User: The target is a DUF7668 domain-containing protein from Deinococcus.

Target sequence: MQHITESQLKAEIKAIISLLVEENYRAIQVQNILPYGNIFVLIERIQQYPGHITMPPDRAFDDLEFIEFEVTEDNFFFQAELNLWFDNQESDLTASFLPSTDQAKSLICLYDLHVL

Starting binder: MKIYIIRIKLKGYRFYLEAKSDNAGEALEIFFAYIEEYAKKYGLPEIIESLRRRQDLFLRRFSLR

Co-folded model of the target and the binder:
């Protein structure tokens, strides 16, 4: 069972978003941040958006939306969501984060990018 | 029956449910109904909008066999 605090969740998400903003896709692959997806699909979805991806303001991470789900003596699960920002403007392209499949490296992973 | 503990944060508001239920889908539907009632009572349409956008996604991802 993995419990993650809200503070840890924000920090882990911010680190992943920083890699996206830096276009450091090699680090995303090496750190196994995208275990459910394809890095080329990720890059394509980001590049289809007009403008340049930028770091969300701190309040976006404070307003992080998430759900935590726990079954007695069984599993802990969460999903967190944050909209990506382009040219310092919030977009409808949403990043979803799940518990990591490789706990030795990270507590969370990036599941996908989608439009809600 | 299992005990489900569900926490959600939407638009800065936090909601909590602890429920005995036969399945996760039932527990989530009860929780979402409570959140909508709360949001309607206190005039918080941004919570209703956020929840409706995510409701089917959460149900599909958290429904357990």
């Amino acid at each position: 069972m993995q419990h993650i605090t809200e503070s840890q969740l924000k920090a882990e998400i911010k680190a992943i978003i920083s890699l996206l903003v830096e276009e450091n896709y090699r680090a995303i692959q090496v750190q196994n941040i995208l275990p459910y997806g394809n890095i080329f699909v990720l890059i394509e979805r980001i590049q289809q958006y007009p403008g340049h991806i930028t770091m969300p303001p701190d309040r976006a991470f404070d307003d992080l939306e998430f759900i935590e789900f726990e079954v007695t003596e069984d599993n802990f699960f969460f999903q967190a969501e944050l909209n990506l920002w382009f040219d310092n403007q919030e977009s409808d392209l949403t990043a979803s984060f799940l518990p990591s499949t490789d706990q030795a490296k990270s507590l969370i992973c990036l599941y996908d990018l989608h439009v809600l | 029956m299992k005990i489900y503990i569900i926490r959600i944060k939407l638009k800065g508001y936090r909601f909590y449910l602890e429920a005995k239920s036969d399945n996760a889908g039932e527990a989530l539907e009860i929780f979402f109904a409570y959140i909508e009632e709360y949001a309607k009572k206190y005039g918080l349409p941004e919570i209703i909008e956020s929840l409706r956008r995510r409701q089917d996604l959460f149900l599909r991802r958290f429904s357990l066999r």

Model: No binder here has been made or tested; all structures and binding effects are predictions.

User: Is the first round's L57A+F62L enhancing, neutral or detrimental for affinity?

Model: Predicted neutral, so the starting design remains the running best. Binder Leu57 only grazes the target, so alanine sacrifices little. Binder Phe62 rests against target Ile67, Phe69, Phe77 and Gln79; leucine keeps only Phe69, though binder Leu28 picks up Ile67, perhaps compensating.

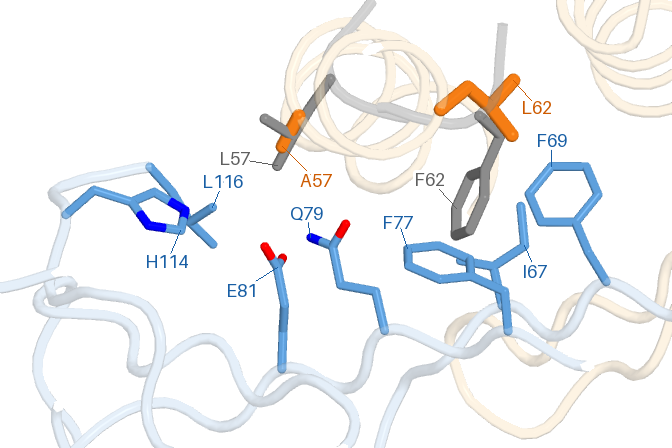
L57A+F62L near target Phe69, Phe77 and Gln79, with old side chains gray, new ones orange and target residues blue. In every panel, a dashed line is a polar contact in that particular model; only those that persist from model to model count as bonds in the text.

User: True or false: I5P+R61N binds less tightly than the running best.

Model: False; it is predicted to bind more tightly and becomes the running best. In the binder's first strand, Pro5 keeps the backbone hydrogen bond to target Glu70 and adds packing there. In its second helix, Asn61 retains arginine's contacts with target Gln79 and Tyr111, adding a hydrogen bond to Tyr111 and packing against Leu98. Either edit could be responsible.

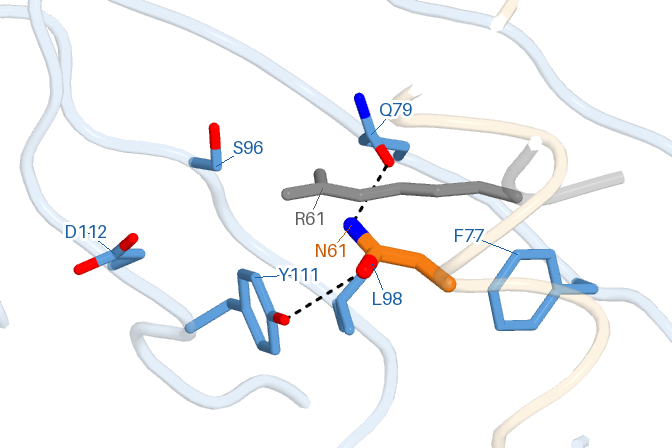
R61N beside target Gln79, Leu98 and Tyr111.

User: Is binding better after P5V+I6K?

Model: No, it is predicted to be far worse, with no reliable bound arrangement. Binder Ile6 lies against target Phe69, so lysine may force a charge into a hydrophobic contact, though Val5 could contribute.

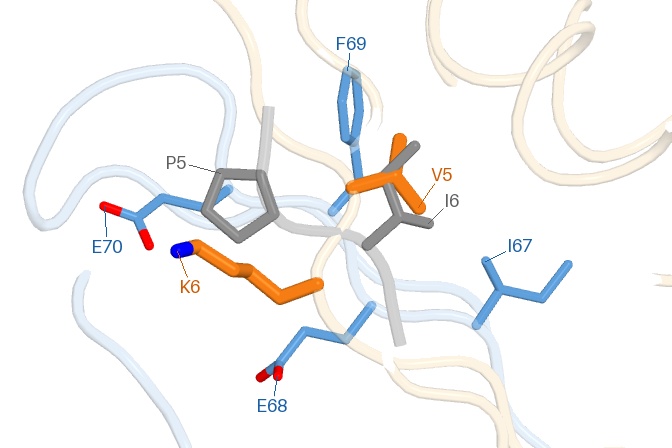
P5V+I6K overlaid on the earlier pose, beside target Ile67, Phe69 and Glu70.

User: Which way does R14Y+R54V+R65K shift affinity?

Model: Sharply downward, in the prediction. The binder's Val54 touches target Ile67 but gives up salt bridges to Glu65 and Glu81. Its Tyr14 trades a salt bridge with target Glu6 for a hydrogen bond, and its Lys65 loses hold of target Val71 and Phe77. The lost charge pairs plausibly matter.

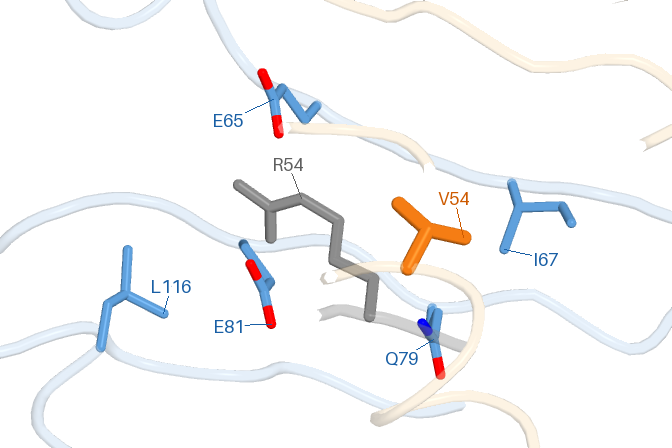
R54V among target Glu65, Ile67 and Glu81.

User: How would you classify L28I?

Model: Detrimental to predicted affinity. Both side chains reach target Phe69 from the binder's first helix, so the contacts don't explain it. Isoleucine's branching near the backbone may suit the helix less well.

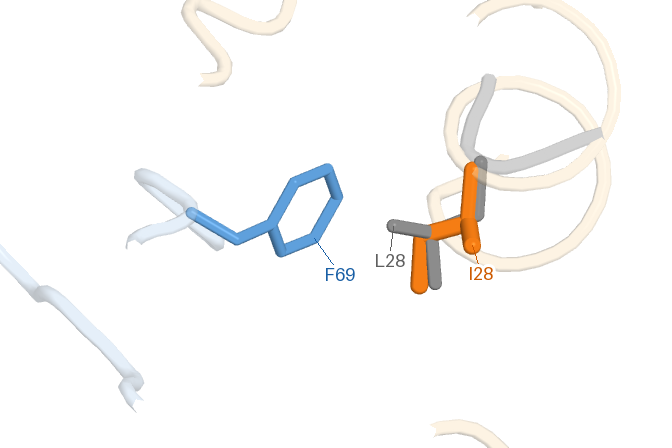
L28I next to target Phe69.

User: True or false: K2I+F62L weakens binding.

Model: True, as modelled. Binder position 2 loses only a glancing contact. Binder Leu62 still meets target Phe69 and Phe77 but lets go of Val71, and binder Asn61 loses its hydrogen bond to target Tyr111. The larger ring may fill this patch better.

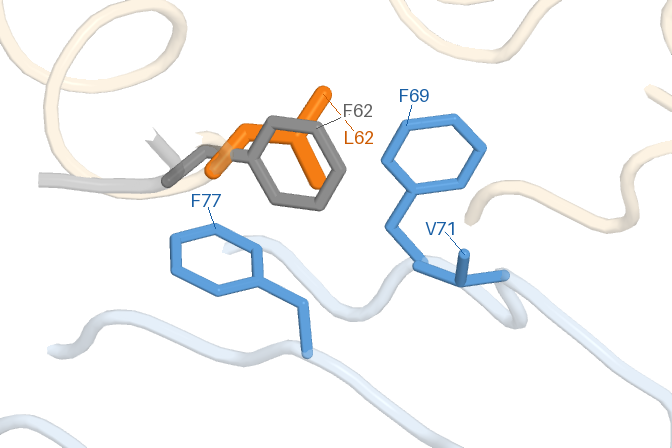
F62L facing target Phe69, Val71 and Phe77.

User: Does P5S+K11R improve binding?

Model: Yes, predicted binding improves, making this the running best. Binder Ser5 and loop residue Arg11 preserve the backbone hydrogen bonds to target Glu70 and Glu65. Binder Tyr4, Ile6 and Arg7 gain packing on target Val71, Ile67 and Glu68, respectively. Removing proline may let the strand settle, but neither edit is isolated.

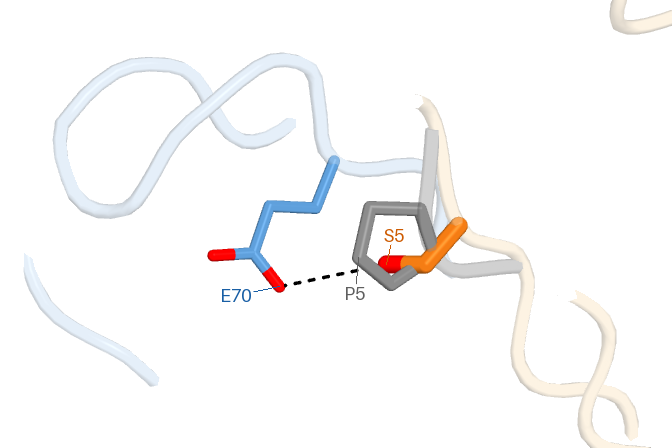
P5S alongside target Glu70.

User: Predict the direction for A24P.

Model: Upward; affinity likely rises, and this becomes the running best. Like alanine, binder Pro24 touches target Phe69. Binder Phe62 regains target Val71, and binder Ser50 hydrogen-bonds to target Glu65. Proline may steady the start of the first helix.

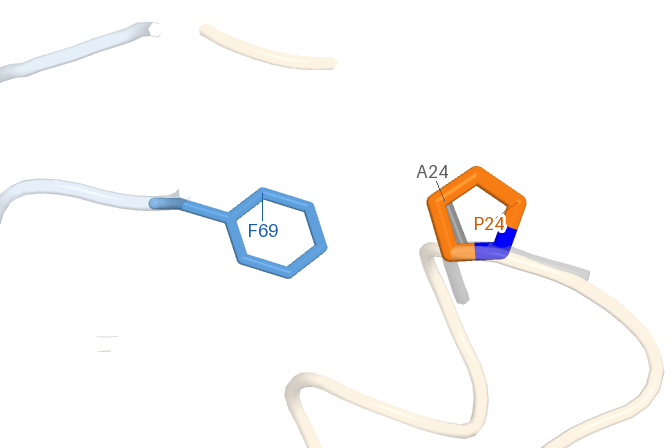
A24P next to target Phe69.

User: Is R53Y+R54K+L57S enhancing, neutral or detrimental?

Model: Enhancing, by prediction, and it is carried forward. On the binder's second helix, Tyr53 keeps target Leu116 and adds packing and a hydrogen bond with His114. Binder Lys54 preserves the salt bridges to target Glu65 and Glu81, while binder Ser57 replaces leucine's packing on target Gln79 with a hydrogen bond. Hydroxyls seem to suit these polar partners, though credit can't be divided.

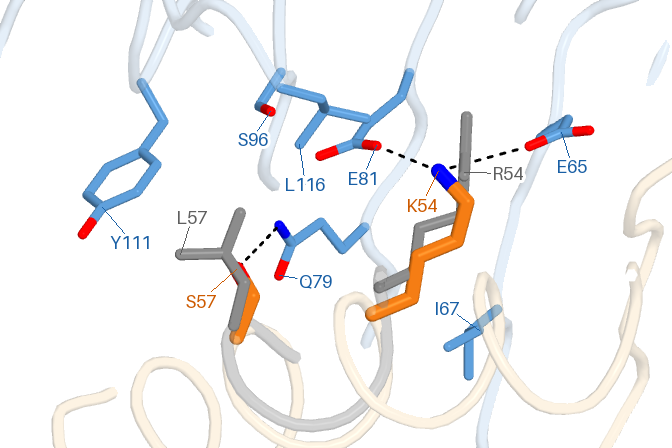
R54K+L57S near target Glu65, Gln79 and Glu81.

User: True or false: F58M+R60E binds less tightly than the running best.

Model: True, and the predicted loss is large. Binder Phe58 spans target Ile67, Phe69, Phe77, Phe78 and Gln79. Methionine packs against only the first three, with a backbone hydrogen bond to Gln79. Binder position 60 merely brushes target Tyr111 either way, so I suspect the missing ring, though the charge reversal may count.

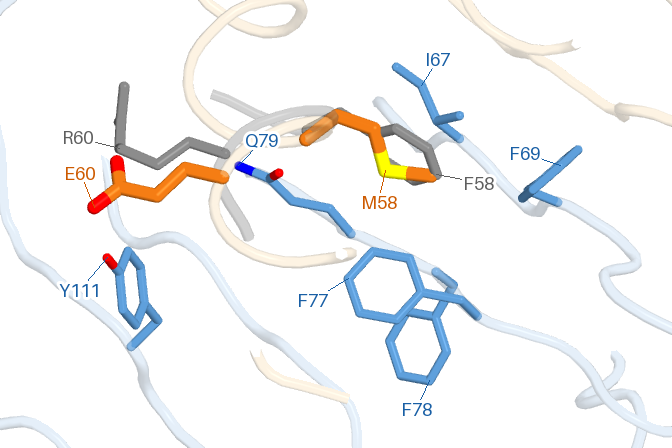
F58M+R60E near target Phe69, Phe77, Gln79 and Tyr111.

User: Is binding better after L28F?

Model: No, the prediction is worse. The binder's new ring still meets target Phe69, but its Phe32 loses target Ile67 and its Phe62 loses target Val71. Extra bulk may displace these neighbors.

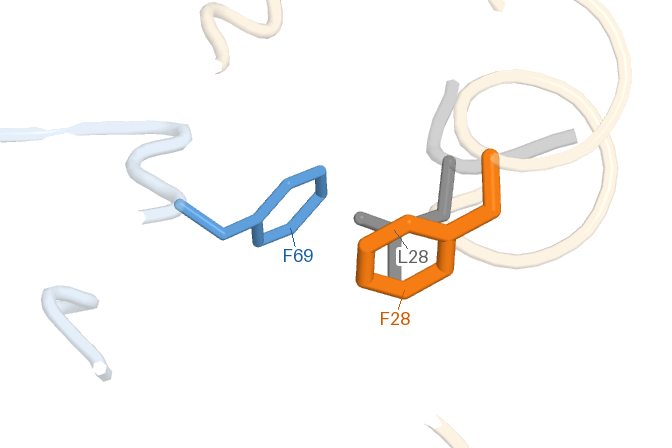
L28F next to target Phe69.

User: Where does R14Y+K54R move affinity?

Model: Neither way; affinity is likely about unchanged, and the running best stays. Binder Arg54 keeps both salt bridges, to target Glu65 and Glu81. Binder Tyr14, on the second strand, swaps its salt bridge with target Glu6 for a hydrogen bond and packing. That hints that R14Y was not the main problem in the fourth round.

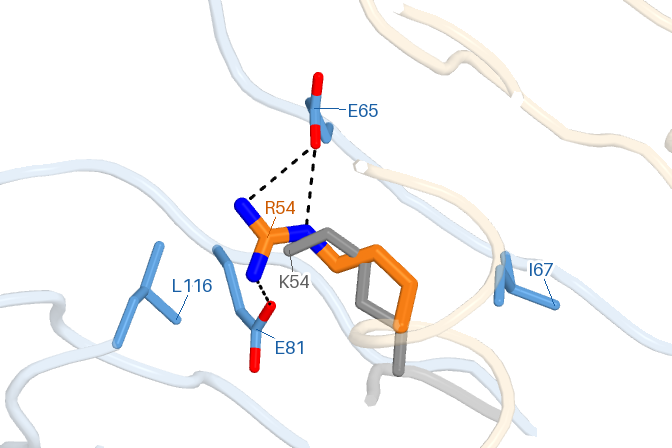
K54R near target Glu65 and Glu81.

User: Classify the effect of P24V+K54E.

Model: Strongly detrimental, as computed. Binder Val24 still touches target Phe69. Binder Glu54 hydrogen-bonds to target Gln79 but puts a negative charge beside Glu65 and Glu81. Repulsion is the likely cause, although losing the proline may add to it.

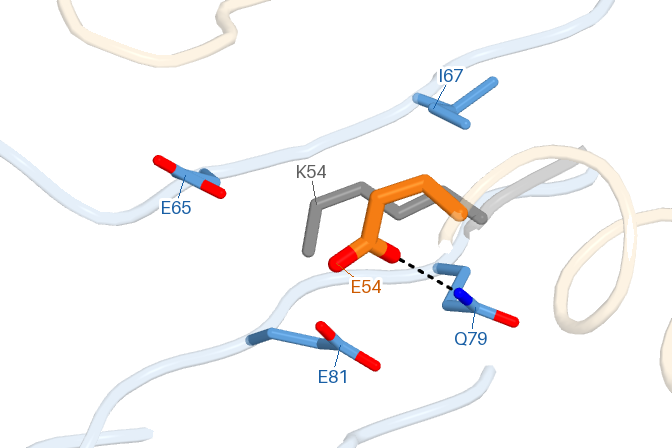
K54E among target Glu65, Gln79 and Glu81.

User: True or false: K9Y+P24M+K54R loosens binding.

Model: True; predicted binding is far weaker. Binder Tyr9 stays paired with target Phe66 but loses lysine's salt bridge to Glu6 and hydrogen bond to the Asp62 backbone. The binder's Met24 and Arg54 keep their target partners. Since K54R seemed tolerated earlier, suspicion falls on the other two edits.

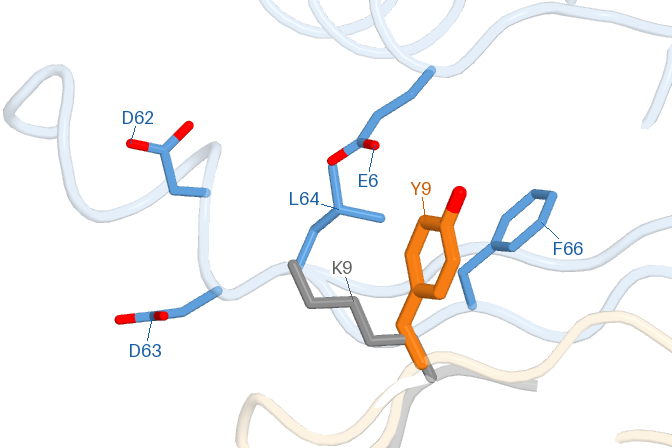
K9Y near target Glu6, Asp62 and Phe66.

User: Does Y4H+R11Y bind better?

Model: No, about the same in the prediction, so it isn't kept. Binder His4 holds target Phe69 and adds Val71, while binder Ile6 loses Phe69. Binder Tyr11 retains the hydrogen bond to target Glu65, which uses the binder's backbone and so may tolerate different side chains.

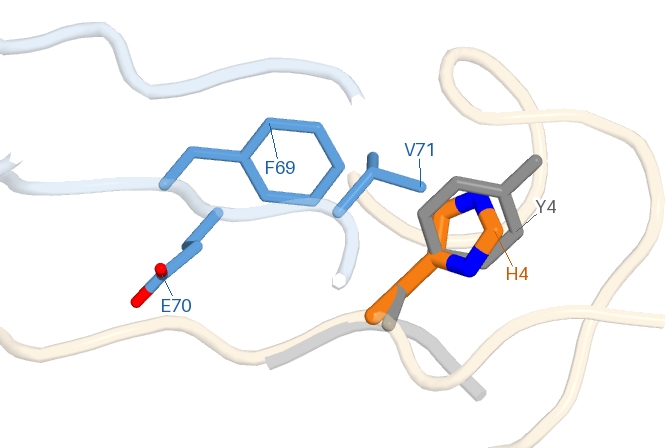
Y4H beside target Phe69 and Val71.

User: Predict the shift from R7Y+R11N+S57N.

Model: Downward; affinity likely drops steeply. Binder Tyr7 keeps the strand pairing but forfeits salt bridges to target Glu6 and Glu68. Binder Asn57 loses serine's hydrogen bond to target Gln79, while binder Asn11 keeps its backbone bond. Either loss could matter.

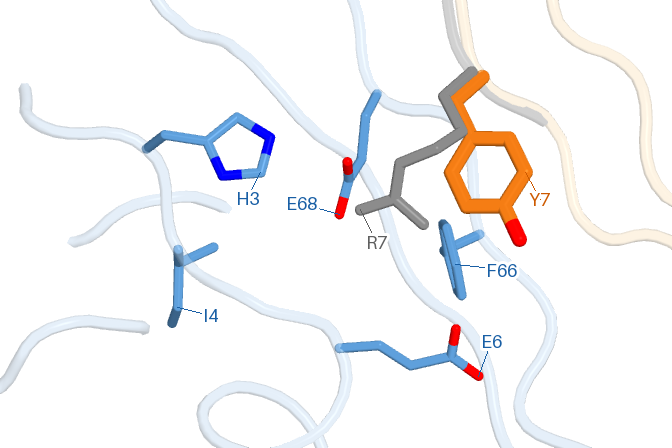
R7Y near target Glu6, Phe66 and Glu68.

User: Which design is best overall?

Model: The one from the ninth round, carrying I5S+K11R+A24P+R53Y+R54K+L57S+R61N relative to the start. It is predicted to bind far better than the starting design, with a confidently modelled interface.

Final binder: MKIYSIRIKLRGYRFYLEAKSDNPGEALEIFFAYIEEYAKKYGLPEIIESLRYKQDSFLRNFSLR

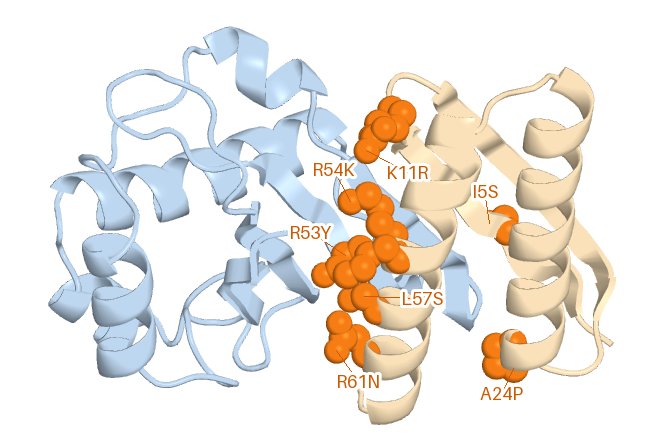
The final complex, with the target pale blue, the binder pale orange and side chains that differ from the start as orange spheres.

User: What does this target want from a binder?

Model: The predictions favor a strand paired along target Glu65 to Glu70, with hydrophobic side chains covering target Ile67, Phe69 and Phe77. The binder supplies Ile6, Ile8, Pro24, Leu28, Phe58 and Phe62 for this.

Around that patch, they favor positive charge: binder Arg7 and Lys9 toward target Glu6, with Arg7 also reaching Glu68, and lysine or arginine at binder position 54 between target Glu65 and Glu81. Hydrogen-bonding side chains complete the rim, with binder Tyr53 at target His114, and binder Ser57 and Asn61 at target Gln79. Binder positions 4, 11 and 14 appear more permissive.

They argue against isoleucine or phenylalanine at binder position 28. Less certainly, because those edits came in combinations, they disfavor charge at 6, removing the rings at 58 or 62, and losing the positive charge at 7, 9 or 54.